# Refining a minibinder against an FHA domain-containing protein

The target is an FHA domain-containing protein from a Vulcanimicrobiota bacterium, possibly one domain of the full protein.

Target sequence: MTYGLEVSVATRWESVALVIGSWAVALWALSAPEPMVRGQEPQSAVRTLLFEIRRPGARPERASLRGDALLGRSRDCTIVFDDSAVSKWHARVHFDGGQPTIEDLHSTNGTLVNGHRIEGTVPVRRGDRIGLGSNQMVFVGLGTSPRNREH

Starting 64-residue minibinder: QEGEGEGEEELEKEREELALIMKSIHLFLFSLLLKKARREGGRNPRVRFALIVMKFVYKYFFHP

The site has two parts. One is a largely hydrophobic target helix displaying V19, W23, A26 and L30. The other is a more polar surface of strands and loops, where target D68, K88, R92 and E103 lie alongside L70 and W89. The binder spans both with two helices joined by a loop.

All structures and outcomes here are computed, not measured. Each step starts from the best design so far and is compared with it.

## Step 1: L33Y + F61W

Under L33Y + F61W, the interface is predicted to become weaker. Binder L33, in helix 1, rests on target A26 and L30, while binder F61, in helix 2, covers target S15 and V19. The variant has no reliable pose. The larger side chains may crowd the target helix, though neither can be blamed alone. The starting design stays.

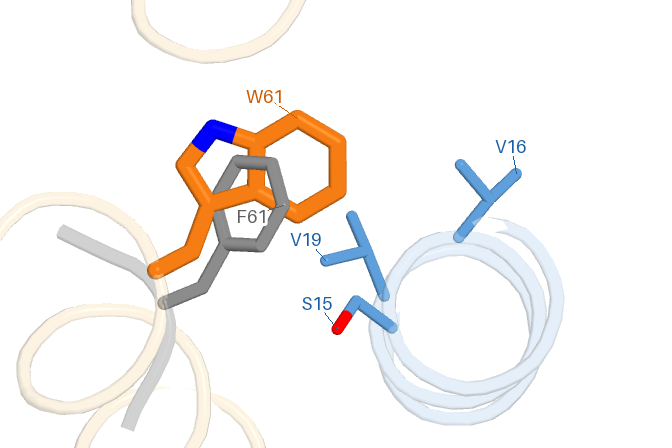
F61W overlaid on the earlier pose, with the old side chain gray, the new one orange, and target S15, V16 and V19 blue. The close-ups each come from a single predicted structure, whose polar contacts are dashed; some don't hold up in repeat predictions, and the text doesn't count them.

## Step 2: K36W

For K36W, the prediction is weakened binding. The helix 1 lysine lies against target L30 and hydrogen-bonds to the backbone of target A32. With tryptophan, the binder cannot be placed with confidence. A rigid ring probably cannot reproduce lysine's flexible reach to that backbone, and the change is dropped.

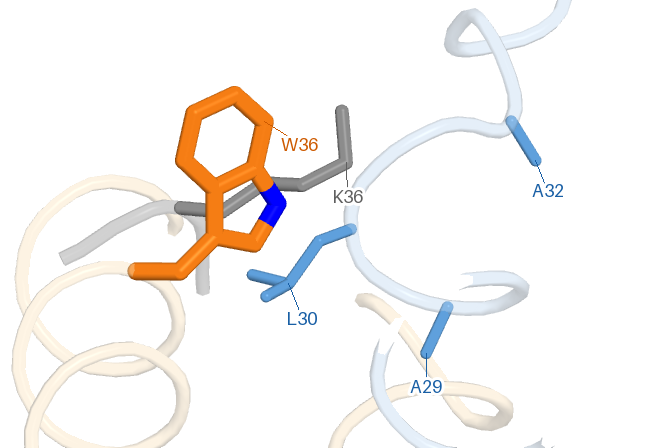
K36W beside target A29, L30 and A32.

## Step 3: I25L

If the binder carries I25L, it is expected to bind about as strongly. Both isomers touch target W23 from helix 1, suggesting some freedom in side-chain shape. The pose shifts and binder F62 meets target V19, without a clear benefit. Isoleucine stays.

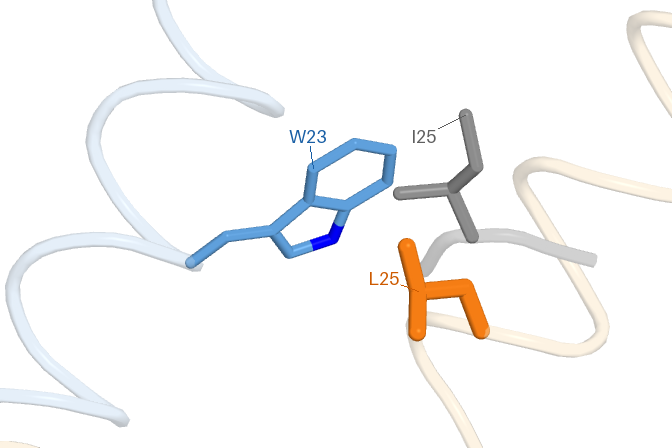
I25L beside target W23.

## Step 4: I25F + L33F + G42Y

After I25F + L33F + G42Y, the predicted affinity is lower. Beforehand, binder I25 contacts target W23, binder L33 contacts target A26 and L30, and the binder's loop residue G42 grazes target D96. No dependable pose emerges afterward, and the set is discarded. As in step 1, a ring at position 33 may be too bulky, but accompanying changes again prevent a firm conclusion.

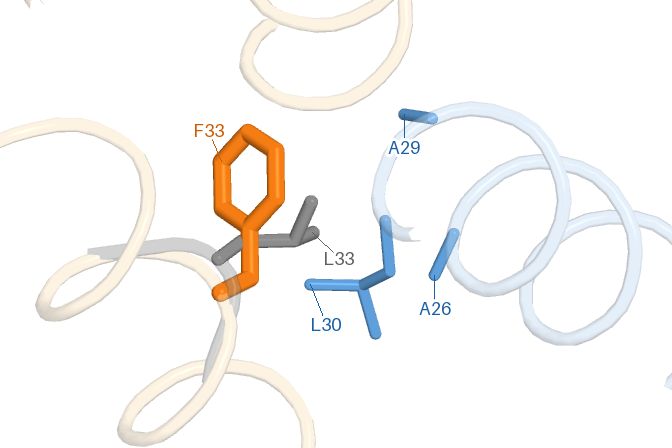
L33F overlaid on the earlier pose, near target A26, A29 and L30.

## Step 5: V53N

With V53N present, the binder's modelled hold stays about the same. The helix 2 valine sits against target S22; in a shifted pose, asparagine only brushes target S22 and V25. The valine contact therefore seems to contribute little, but the change offers no gain and is not kept.

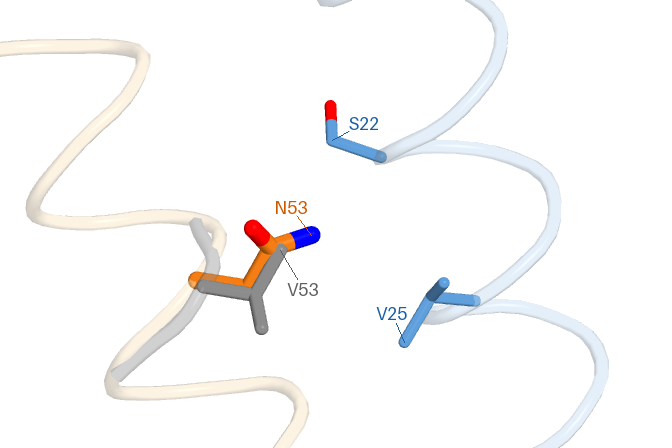
V53N near target S22 and V25, with the old binder overlaid on the new pose.

## Step 6: R38Q

Under R38Q, the computed interface becomes stronger. Arginine, late in helix 1, leans on target G67, whereas glutamine only skims target S64, R66 and T78. The gains appear elsewhere as the pose shifts: binder F28 and S31 reach target D76, and binder L34 reaches target A69.

A shorter, neutral side chain may let the helix settle better, which is a reason to look beyond the changed residue. R38Q is carried forward.

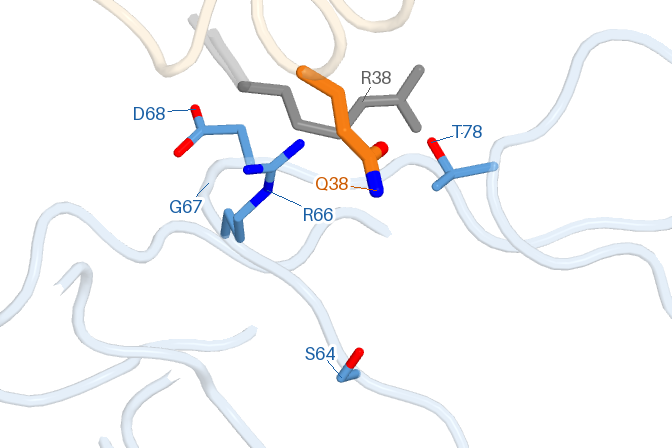
R38Q among target S64, R66, G67, D68 and T78.

## Step 7: R46M + V47L + Y60N

For R46M + V47L + Y60N, binding is predicted to weaken. All three lie in helix 2. Methionine keeps arginine's contacts with target W28 and A32 but loses A29, which leucine at binder position 47 still touches. Binder Y60 covers target S15 and L18, while asparagine finds no lasting partner.

The lost packing plausibly outweighs a new hydrogen bond from binder K36 to the backbone of target L30. The set is dropped.

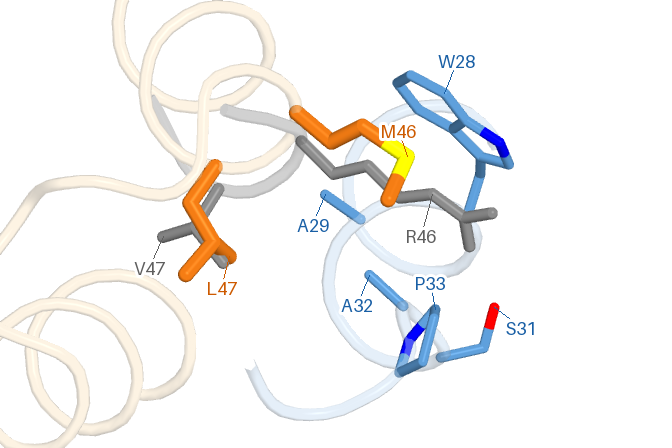
R46M + V47L near target W28, A29 and A32.

## Step 8: M22L + H26T + R39Y

If the binder takes M22L + H26T + R39Y, it is expected to bind far less strongly. In helix 1, M22 nestles against target V19 and W23, binder H26 hydrogen-bonds to that tryptophan, and binder R39 hardly reaches target E34. The variant has no trustworthy pose and is rejected. Disturbing two partners of target W23 is a likely cause, although no change is isolated.

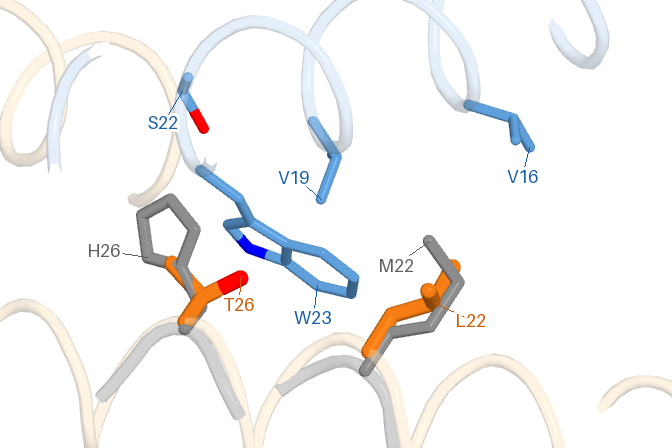
M22L + H26T overlaid on the earlier pose, near target V16, V19, S22 and W23.

## Step 9: G41E

After G41E, the computed affinity is lower. This loop glycine grazes target R147, and glutamate makes no steady contact. The pose shifts, separating binder L27, F28 and F30 from target W89, D76 and L70, respectively. Glycine permits unusual backbone angles, which this particular design may need to seat helix 1. Glycine stays.

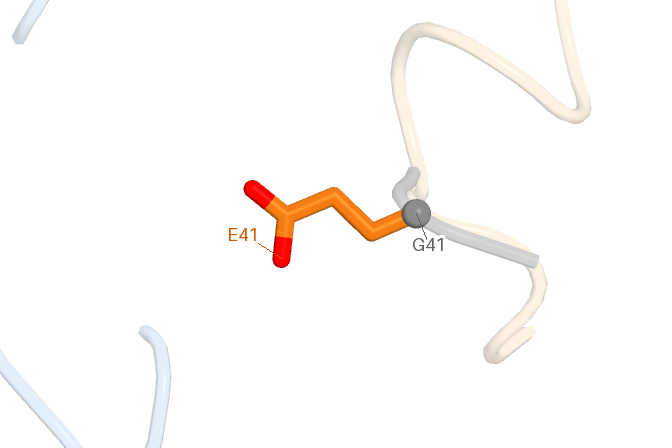
G41E with the old binder overlaid on the new pose and no target residue close enough to draw.

## Step 10: L51I

With L51I present, the binder's hold is predicted to loosen. Neither side chain at this helix 2 position touches the target consistently, so the contacts do not explain the result. Isoleucine branches nearer the backbone and might disturb the binder's own helix. Leucine is retained.

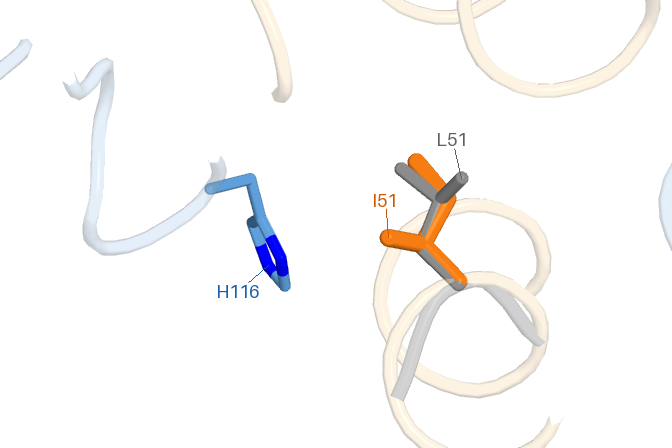
L51I and target H116, with the old binder overlaid on the new pose.

## Step 11: S24E + F30Y + G42E

Under S24E + F30Y + G42E, the modelled interface becomes much stronger. In helix 1, serine 24 scarcely reaches target W89. The longer, negative glutamate lies against target K88 and W89, forming a salt bridge with the first and a hydrogen bond with the second. Binder Y30 preserves phenylalanine's packing against target L70 and R92 and adds a hydrogen bond to target D68.

In the binder's loop, E42 only brushes target V46 and R66, where glycine had no steady contact. Binder K35 also gains contact with target D76. The new polar pairings probably drive the gain, but their shares cannot be separated. All three changes join R38Q.

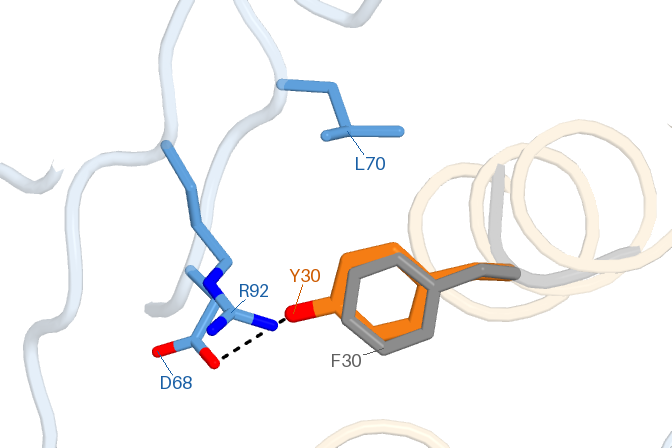
F30Y beside target D68, L70 and R92.

## Step 12: E24D + F28D + E40K

For E24D + F28D + E40K, the prediction is greatly weakened binding. All three sit in helix 1. The shorter D24 keeps the salt bridge to target K88 but loses its packing and the hydrogen bond to target W89. Binder D28 touches target W89 but puts negative charge near target D76, where phenylalanine had packed. Binder K40 gives up glutamate's contacts with target E34 and P35 and merely grazes target R66.

Binder Y30 also loses its bond to target D68, and binder V47 leaves target A29. New hydrogen bonds from binder K35 and Q38 to the target backbone apparently cannot compensate, and the set is discarded.

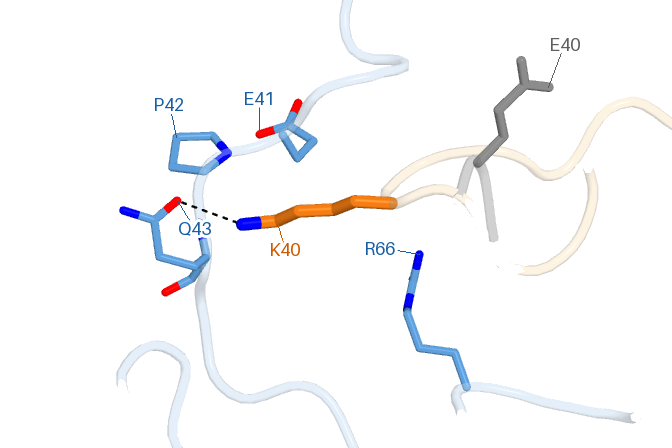
E40K near target E41, P42, Q43 and R66, with the old binder overlaid on the new pose.

## Step 13: R15E + H26R + F28V

If the binder receives R15E + H26R + F28V, it is predicted to bind far less strongly. Within helix 1, E15 turns a like-charge encounter with target R12 into a salt bridge. However, binder R26 trades histidine's hydrogen bond and packing with target W23 for contact with target V19, and binder V28 touches target W89 instead of D76.

Binder E24, Y30 and K35 also lose interactions with target K88, D76 and D68, respectively. One attractive charge pair seems unable to offset such widespread losses. Nothing is kept.

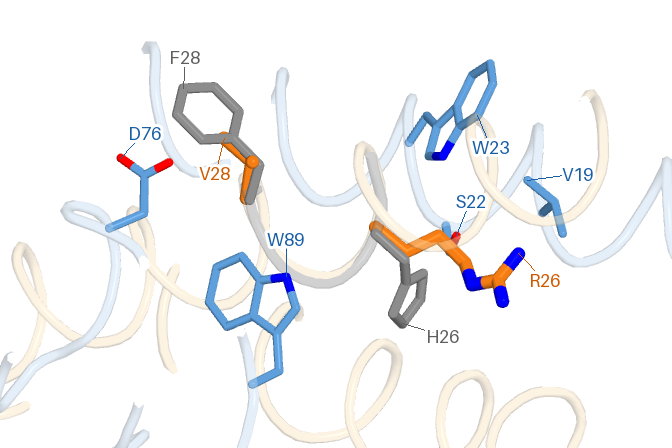
H26R + F28V with target V19, S22, W23, D76 and W89.

## Step 14: K23R + K55Y

After K23R + K55Y, the expected affinity is higher. In helix 1, K23 only skims target L105 and H106, whereas arginine hydrogen-bonds to the L105 backbone. In helix 2, K55 at this stage forms a salt bridge with target D68, hydrogen-bonds to target H94 and touches target R92. Tyrosine instead lies against target R92 and E103, hydrogen-bonding to the latter.

Binder F28 gains target W89, binder Y30 switches its hydrogen bond from target D68 to R92, and binder R43 no longer sits near the like charge of target R147. Either change could be responsible, and both are carried forward.

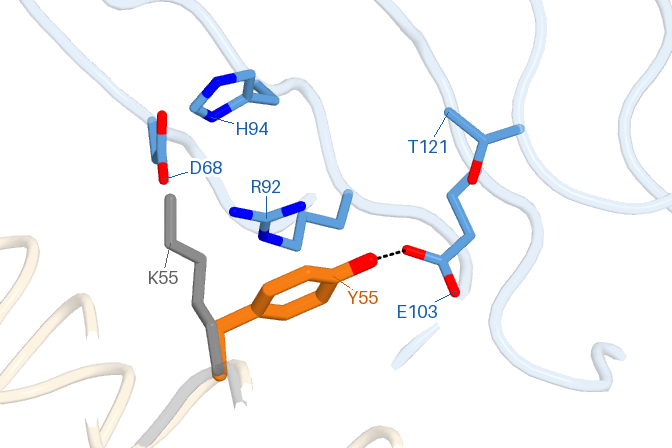
K55Y among target D68, R92, H94 and E103.

## Step 15: V57I

With V57I present, the predicted hold is about the same. Both side chains contact target V19 and S22 from helix 2, so the extra carbon seems tolerated without finding a new partner. Binder R43 again approaches target R147. Valine stays.

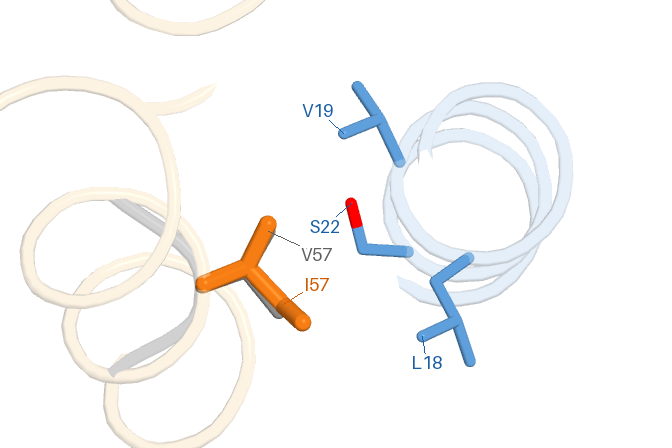
V57I beside target L18, V19 and S22.

## Step 16: G41E + V57I

Under G41E + V57I, the computed interface becomes neither clearly stronger nor weaker. Binder loop position 41 grazes target R66 before and after, and binder I57 keeps valine's partners. Binder R15 and E24 lose packing against target R12 and K88, respectively. G41E was costly in step 9, so its effect appears to depend on the surrounding design. The pair is not adopted.

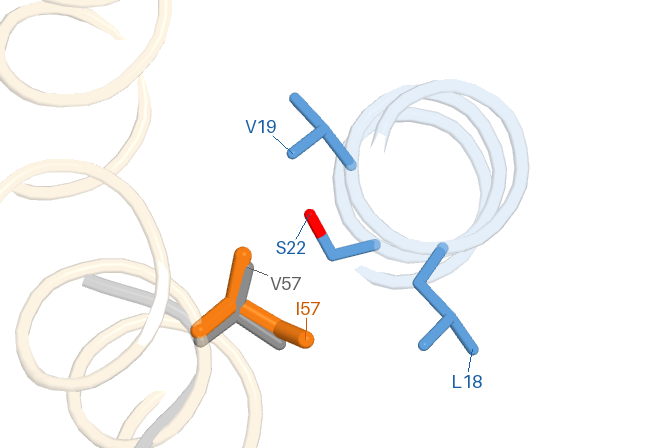
V57I, here made together with G41E, near target L18, V19 and S22.

## The resulting design

The best design overall comes from step 14 and carries K23R + S24E + F30Y + R38Q + G42E + K55Y. It is predicted to bind far better than the start, with a confidently modelled interface.

Final sequence: QEGEGEGEEELEKEREELALIMREIHLFLYSLLLKKAQREGERNPRVRFALIVMYFVYKYFFHP

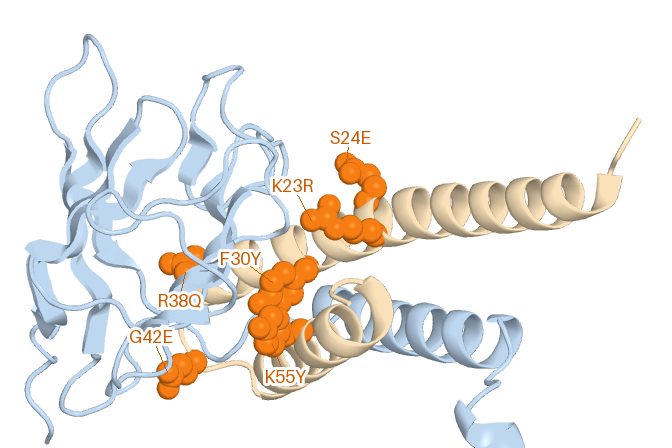
The final complex, with the target pale blue, the binder pale orange and side chains that differ from the start as orange spheres.

## What this target wants

Along the target helix, the predictions favor retaining the original, mostly hydrophobic packing. Binder M22, I25, H26 and L29 gather around target W23, with histidine supplying a hydrogen bond. Binder L32 and L33 cover target L30, while binder M54, V57 and F61 line the helix and a flexible K36 reaches the target backbone just beyond it.

On the polar surface, they favor side chains that both pack and hydrogen-bond: binder E24 for target K88 and W89, binder Y30 for target L70 and R92, and binder Y55 for target R92 and E103. The favored binder also has arginine at 23, phenylalanine at 28 and glutamine at 38, though only the glutamine's benefit is shown in isolation.

The predictions argue against tryptophan at binder position 36 and isoleucine at 51. Less certainly, since these changes came in groups, they discourage aromatic rings at 33, a shorter acid at 24, replacing H26, removing the ring at 60, and placing negative charge beside target D76.